# Side-chain requirements at a nanobody interface with MsrA

A surface that mixes charged and nonpolar groups poses a double problem: a binder must cover the hydrophobic parts without stranding polar groups away from water. The site considered here, on peptide methionine sulfoxide reductase MsrA, is such a surface. Its helices carry acidic, basic and hydrophobic side chains, and the adjoining loops offer prolines and backbone groups.

The target sequence is: MEKATFAAGCFWGVQVKFARLDGVISTQVGFTGGHKENPTYEEVCSDETGHAEAVEVTFDPEKISYEQLLDVFWSIGKGVDVGSQYRSAIFYHSEEQKKLAEKSKPPLAVTKIVPASTFWRAEEYHQEYYKKTGRCGC

The starting nanobody is: QVQLQESGGGLVQAGGSLRLSCAVSGITVSRLSVYWYRQAPGKQRELVAIISFLGEINYADSAKGRFTISRDNTKNTVYLQMDNLKPEDTAVYYCNALRLTTHYWGQGTQVTVSS

In silico complex, binder last:
Amino acid sequence: MEKATFAAGCFWGVQVKFARLDGVISTQVGFTGGHKENPTYEEVCSDETGHAEAVEVTFDPEKISYEQLLDVFWSIGKGVDVGSQYRSAIFYHSEEQKKLAEKSKPPLAVTKIVPASTFWRAEEYHQEYYKKTGRCGC
Amino acid sequence: QVQLQESGGGLVQAGGSLRLSCAVSGITVSRLSVYWYRQAPGKQRELVAIISFLGEINYADSAKGRFTISRDNTKNTVYLQMDNLKPEDTAVYYCNALRLTTHYWGQGTQVTVSS
């Protein structure tokens, strides 16, 4: 099993695109890439924590490749805010992931390719809110 | 070897329609994520539409509601149907395919929308 971490806007919508893929074992939504430890959703919404909304994908590399996950990531190419909690970013877990992410990056993409750091799982209350409403709660 | 060939550009009056084609050779198109970009004179290149290898479709806001991307596996071709064209749609349109971290580009096709 291997992990991949992507930020491409509201993580509820992004999660759906990965969770349906054959070879994806699990997904979780959360916050990463910032400096605030143990952040609440409300703190991230302030844009003062430096965190992005992200999806951590656990996958079986025998069934789906990191390259195929990158293809899905780049297909989510809606306008996302640069530098905000909704920014486009790839958080790599290895030098091979970094190499593949950089190679795959379309010209003019604003996506940051940075090392993975602590992934702070989103609060369970907000996961229930999304299940009920289909919307991000900021 | 993967190759892309674009066609269907031209001159059209405002309000008209064009269908751009991106013909793919060297691989079945269903294994590719295919992107349409455009670049107007003096402007930055911008994304227009995407169809992923898994069939997911996304549009830039400027294209939403007027443009439709589609894939025909029997013709190994991706289309961009452009309806209700406006002078601001004037640009060179490029198709790009992503295959396992490698990008392939067509030559571009000119679309000119007159008022």

Each outcome reflects how a structure prediction model sees the interface, so structures and outcomes alike are computed rather than measured. Every step applies an edit to the baseline, the best binder design up to that point. Residues are numbered sequentially along each chain, not by an antibody scheme.

## 1. Serine 33 to alanine

Once serine 33 is changed to alanine, the predicted interaction weakens. Either residue at this CDR1 position only grazes target Asp71. Elsewhere the binder gains contact with target Pro106 and Leu108 but loses contacts with Glu67, Asp71 and Val72, so the cost may be indirect. The baseline stands.

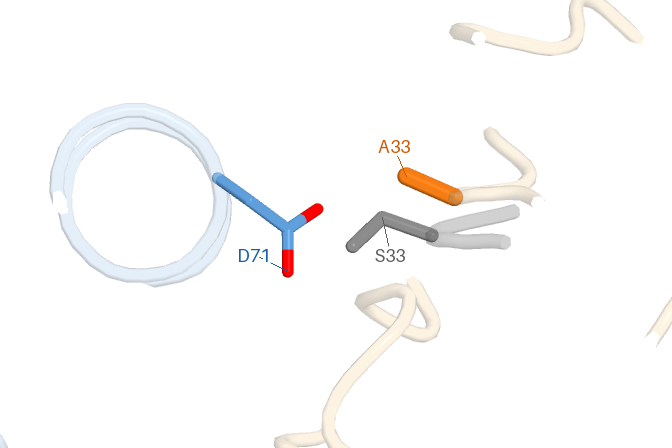
Serine 33 to alanine is shown beside target Asp71, with the old side chain gray, the new one orange and the target blue. In every panel, a dashed line is a polar contact in that particular model; a bond that most other predictions lack is treated as absent in the text.

## 2. Tyrosine 35 to isoleucine

Tyrosine 35 to isoleucine registers as a large predicted regression. The CDR1 tyrosine lies only lightly against target Trp74 and Ser75, yet the variant cannot be placed on the target with confidence. Such faint contacts do not explain the loss, and tyrosine is retained.

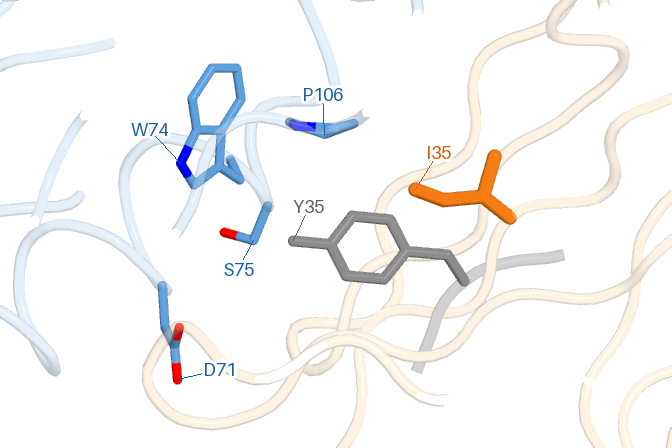
Tyrosine 35 to isoleucine is shown with target Asp71, Trp74, Ser75 and Pro106.

## 3. Serine 33 to asparagine

Changing serine 33 to asparagine should make binding much tighter. Where serine scarcely reaches target Asp71, asparagine hydrogen-bonds to that residue's backbone and rests against Ser75. Binder Tyr35 now meets target Pro106, and framework Tyr37 bonds to the backbone of target Pro107, although some contacts lapse, including the bond from binder Asn58 to target Ser75.

The longer, neutral amide plausibly spans a gap that serine and alanine cannot. This design becomes the baseline.

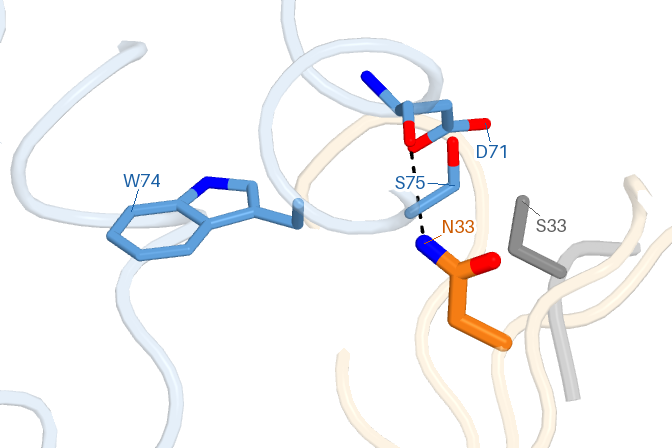
Serine 33 to asparagine is shown with target Asp71, Trp74 and Ser75.

## 4. Glutamate 56 to aspartate

Following the edit of glutamate 56 to aspartate, the modelled complex is less stable. In CDR2, glutamate forms a salt bridge with target Lys17, whereas aspartate pairs with both Lys17 and Arg20. Binder Tyr35 gains a bond to the target's Trp74 backbone, but it and Tyr37 release target Pro106 and Pro107. The shorter side chain may shift the binder away from that loop, and glutamate stays.

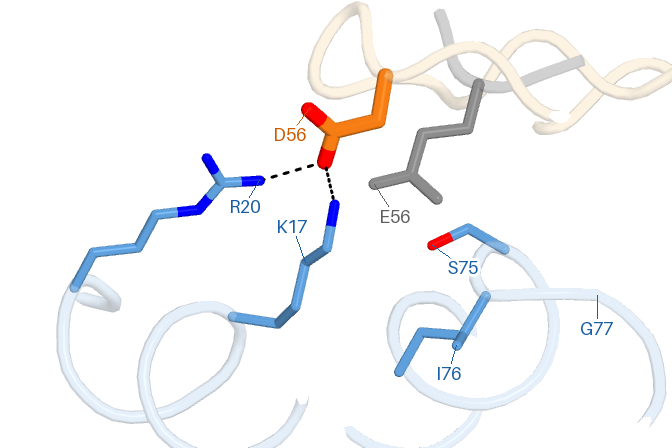
Glutamate 56 to aspartate is shown with target Lys17, Arg20 and Ser75 to Gly77.

## 5. Serine 52 to glycine

With serine 52 changed to glycine, the interface is expected to become stronger. This CDR2 serine sits against target Ser75, which glycine hardly reaches, and no new contact accounts for the gain. Removing the side chain may relieve crowding or free the loop's backbone. Gly52 joins Asn33 in the baseline.

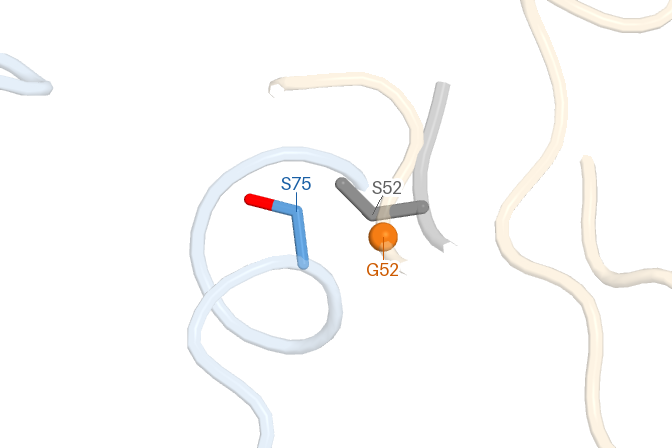
Serine 52 to glycine is shown beside target Ser75.

## 6. Leucine 98 to proline

The computed verdict on leucine 98 to proline is strongly detrimental. This CDR3 leucine fits against target Trp74 and Ser104, while proline merely brushes Asp71, Ser104 and Pro106. Nearby, binder His103 trades its hold on target Ser104 and Pro106 for a bond to the Lys103 backbone. Proline probably both removes packing and distorts the loop, and the edit is discarded.

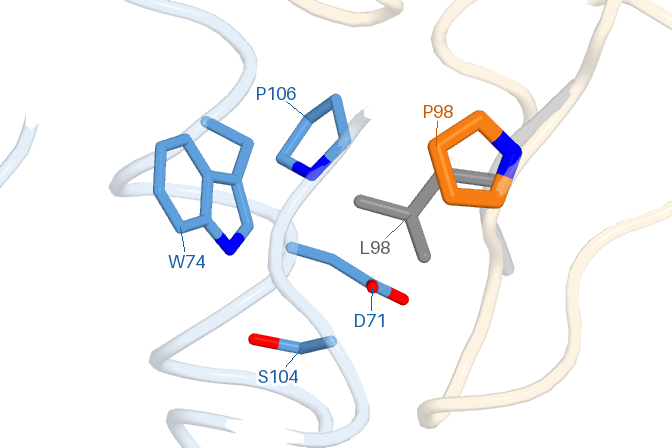
Leucine 98 to proline is shown with target Asp71, Trp74, Ser104 and Pro106.

## 7. Phenylalanine 53 to leucine

Once phenylalanine 53 is changed to leucine, the predicted interaction persists almost unaltered. The CDR2 ring covers target Asp71, Val72 and Ser75. Leucine keeps only Asp71, but neighbouring binder Leu54 picks up target Lys17, perhaps in compensation. The ring appears dispensable, though the baseline keeps it.

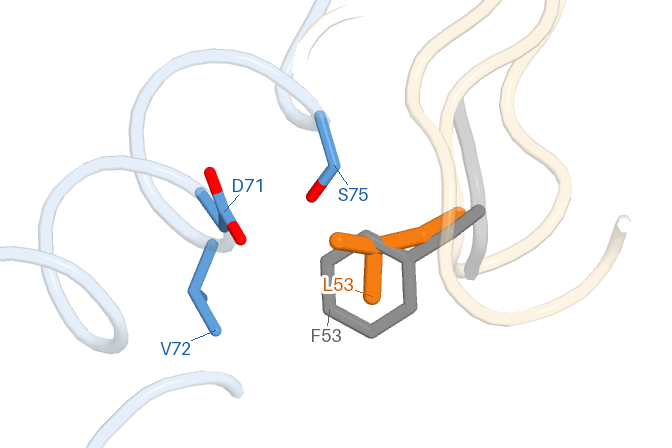
Phenylalanine 53 to leucine is shown with target Asp71, Val72 and Ser75.

## 8. Glutamate 56 to lysine

Glutamate 56 to lysine registers no appreciable change in predicted binding. Charge reversal removes the salt bridge to target Lys17, while contact with target Ile76 survives. Taken with the aspartate result, this suggests that side-chain length matters more here than charge. The baseline is unchanged.

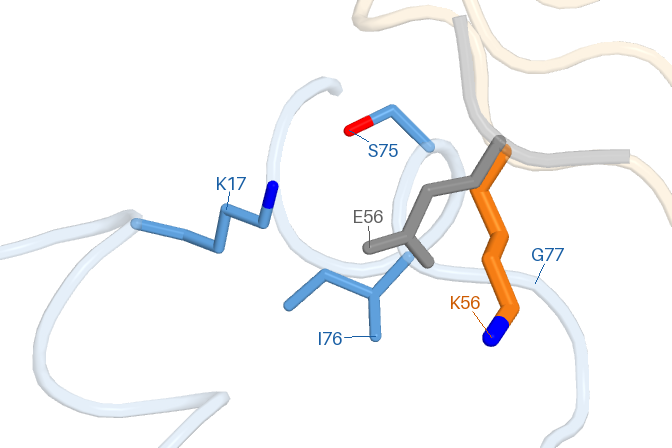
Glutamate 56 to lysine is shown with target Lys17, Ser75, Ile76 and Gly77.

## 9. Leucine 54 to phenylalanine

Changing leucine 54 to phenylalanine should make binding weaker. In the baseline this CDR2 leucine lies against target Ser75, whereas the ring meets Arg20 and Val72 instead. The bulkier group may be unable to occupy leucine's place, and it is not carried forward.

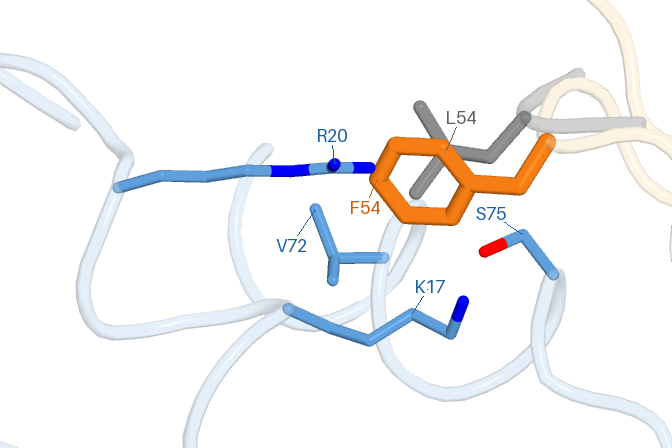
Leucine 54 to phenylalanine is shown with target Lys17, Arg20, Val72 and Ser75.

## 10. Leucine 54 to isoleucine

Following the edit of leucine 54 to isoleucine, the modelled complex is about equally stable. Isoleucine preserves the contact with target Ser75 and also reaches Lys17. An aliphatic group of the same volume seems to serve as well despite its different branching. With no clear gain, leucine remains.

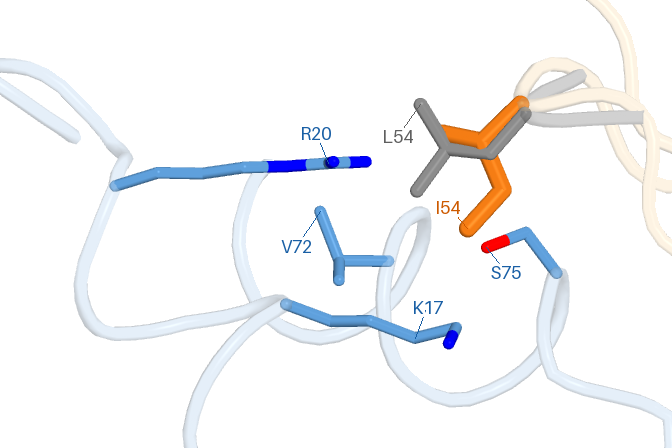
Leucine 54 to isoleucine is shown with target Lys17, Arg20, Val72 and Ser75.

## 11. Threonine 101 to valine

With threonine 101 changed to valine, the interface is expected to become neither clearly stronger nor weaker. Both CDR3 side chains nestle among the target's Glu67, Leu100, Lys103 and Ser104. Valine has threonine's shape with a methyl in place of the hydroxyl, which implies that fit matters more than hydrogen bonding here. Threonine is kept.

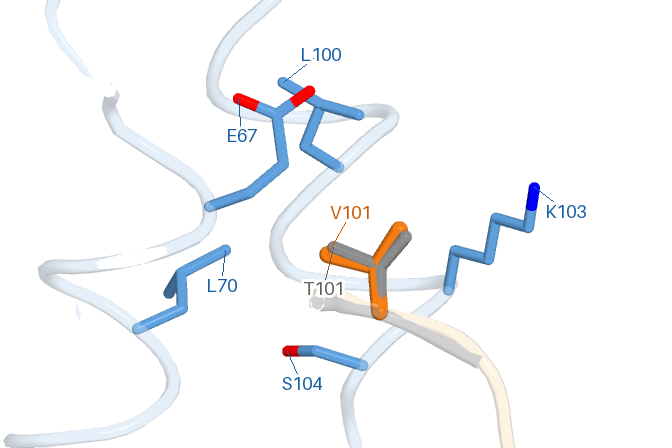
Threonine 101 to valine is shown with target Glu67, Leu70, Leu100, Lys103 and Ser104.

## 12. Leucine 54 to tyrosine

The computed verdict on leucine 54 to tyrosine is detrimental. Tyrosine reaches target Lys17, Arg20 and Val72 but, like phenylalanine, gives up Ser75. Both aromatic residues thus fare worse than the aliphatic pair, suggesting that the fit beside Ser75 outweighs wider contact. The baseline keeps leucine.

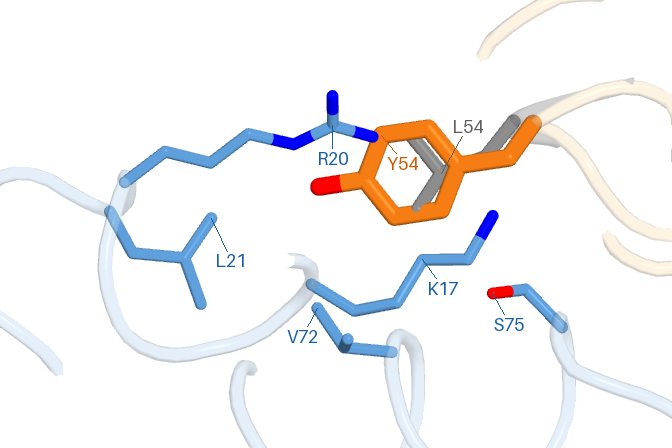
Leucine 54 to tyrosine is shown with target Lys17, Arg20, Leu21, Val72 and Ser75.

## 13. Leucine 98 to tyrosine

Once leucine 98 is changed to tyrosine, the predicted interaction weakens sharply. Tyrosine maintains contact with target Trp74 and Ser104 and adds Asp71, but binder Tyr37 loses its packing against target Pro107. The ring may be too large for a space that proline underfills, and leucine stays.

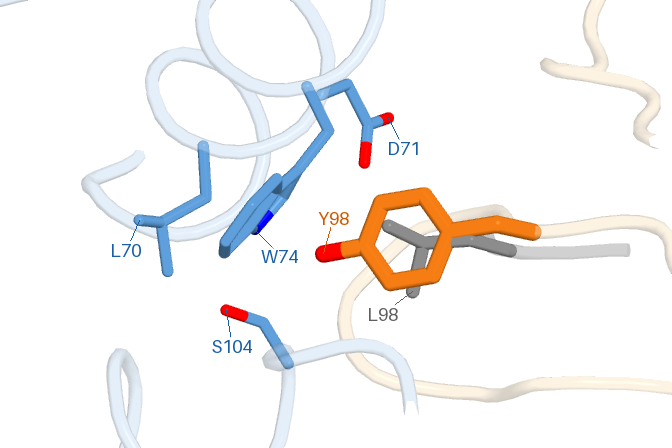
Leucine 98 to tyrosine is shown with target Leu70, Asp71, Trp74 and Ser104.

## 14. Leucine 100 to valine

Leucine 100 to valine, in the binder's CDR3, registers as a large predicted regression. Leucine lies along target Glu67 and Gln68 while its own backbone hydrogen-bonds to Asp71. Valine retains only Glu67, and binder Thr101 loses its contact with that residue. A shorter side chain branched close to the main chain may misalign the backbone bond. The edit is dropped.

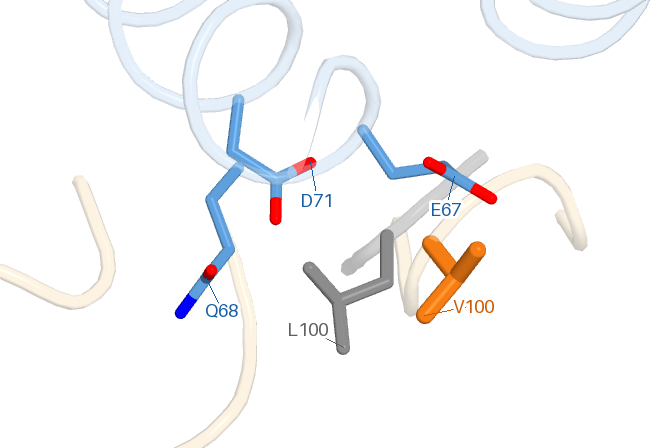
Binder leucine 100 to valine is shown with target Glu67, Gln68 and Asp71.

## 15. Asparagine 33 to aspartate

Changing asparagine 33 to aspartate should make binding much weaker. The hydrogen bond moves from the backbone of target Asp71 to that of Ser75, and the new carboxylate sits near Asp71's own negative charge. Binder Leu98 also loses target Ser104. Because amide and acid are nearly the same size, repulsion and the loss of a side-chain donor are the likely causes. Asparagine is retained.

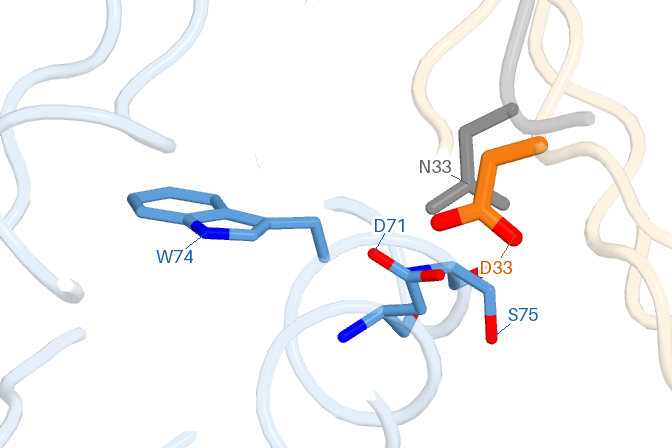
Asparagine 33 to aspartate is shown with target Asp71, Trp74 and Ser75.

## 16. Arginine 99 to lysine

Following the edit of arginine 99 to lysine, the modelled complex is less stable. The CDR3 arginine forms a salt bridge with target Asp71, which lysine only skims. Positive charge alone appears insufficient without the reach and broad bonding edge of the guanidinium group. Arginine stays.

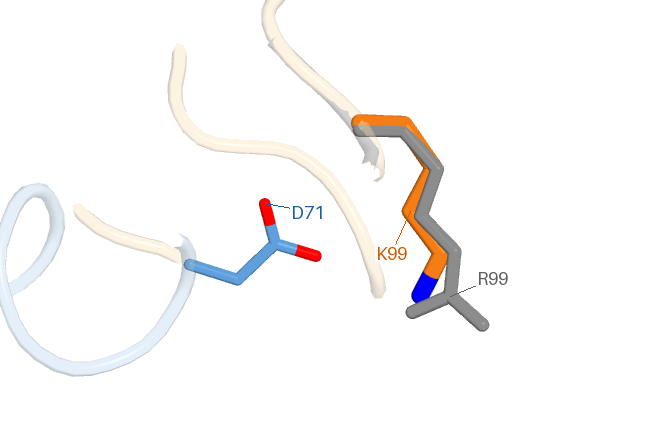
Arginine 99 to lysine is shown beside target Asp71.

## 17. Asparagine 58 to histidine

With asparagine 58 changed to histidine, the interface is expected to keep roughly its strength. The CDR2 asparagine hydrogen-bonds to the backbone of target Gly77, whereas histidine bonds to that of Ile76 and leans on Gly77. One backbone partner seems to substitute for the other, and the baseline stands.

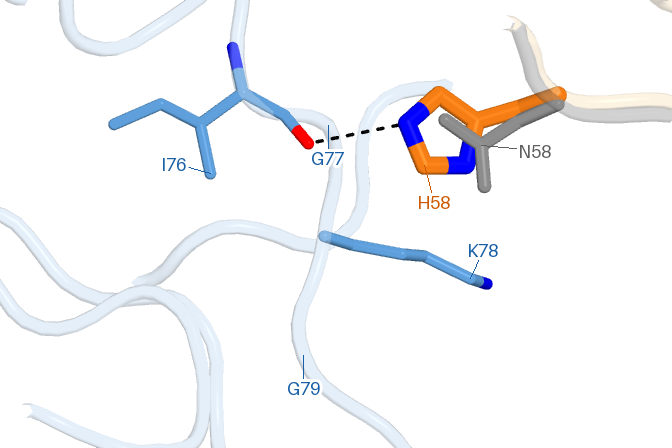
Asparagine 58 to histidine is shown with target Ile76, Gly77, Lys78 and Gly79.

## 18. Threonine 101 to glutamate

The computed verdict on threonine 101 to glutamate is strongly detrimental. Glutamate still touches the target's Leu100, Lys103 and Ser104, but brings a negative charge close to Glu67. Since neutral valine is tolerated, repulsion is a likely explanation, perhaps compounded by greater length. A new contact between binder Leu54 and target Val72 does not make up the loss, and threonine remains.

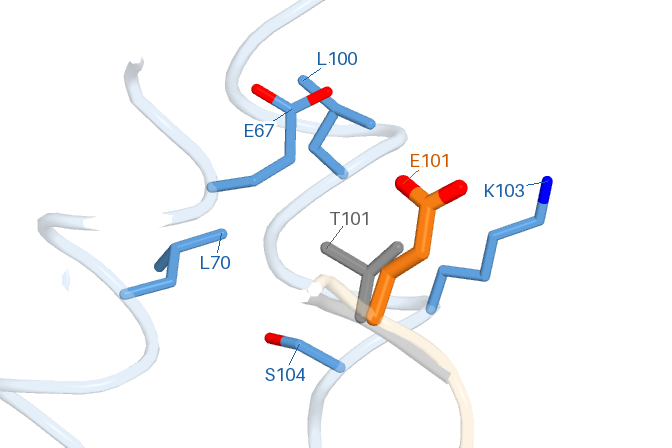
Threonine 101 to glutamate is shown with target Glu67, Leu70, Leu100, Lys103 and Ser104.

## The resulting design and the demands of the site

The best design overall combines serine 33 to asparagine with serine 52 to glycine. Its interface is modelled with confidence, and it is predicted to be far better than the starting nanobody.

Its sequence is: QVQLQESGGGLVQAGGSLRLSCAVSGITVSRLNVYWYRQAPGKQRELVAIIGFLGEINYADSAKGRFTISRDNTKNTVYLQMDNLKPEDTAVYYCNALRLTTHYWGQGTQVTVSS

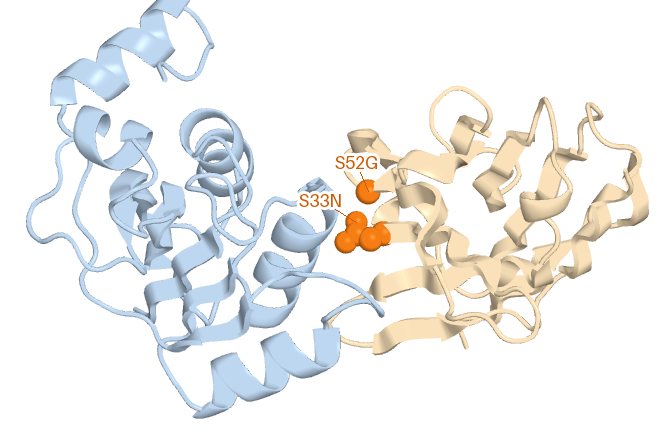
The whole final complex is shown with the target pale blue, the binder pale orange and the edits at positions 33 and 52 as orange spheres.

The predictions favor a binder organized around target Asp71, with a neutral amide at binder position 33 bonding to its backbone, arginine at 99 pairing with its charge, and leucine at 100 offering it a main-chain hydrogen bond. Alongside these, they favor leucine at 98 against target Trp74 and Ser104, a small neutral residue at 101, and glycine over serine at 52. Tyrosine is preferred to isoleucine at 35 and, with the unvaried binder Tyr37, engages the target's proline-containing loop.

There is more latitude in CDR2, which accepts phenylalanine or leucine at 53, leucine or isoleucine at 54, a long side chain of either charge at 56, and asparagine or histidine at 58. The predictions disfavor acids at 33 and 101, which face target Asp71 and Glu67, as well as aromatic rings at 54, proline or tyrosine at 98, and shorter side chains at binder positions 56, 99 and 100.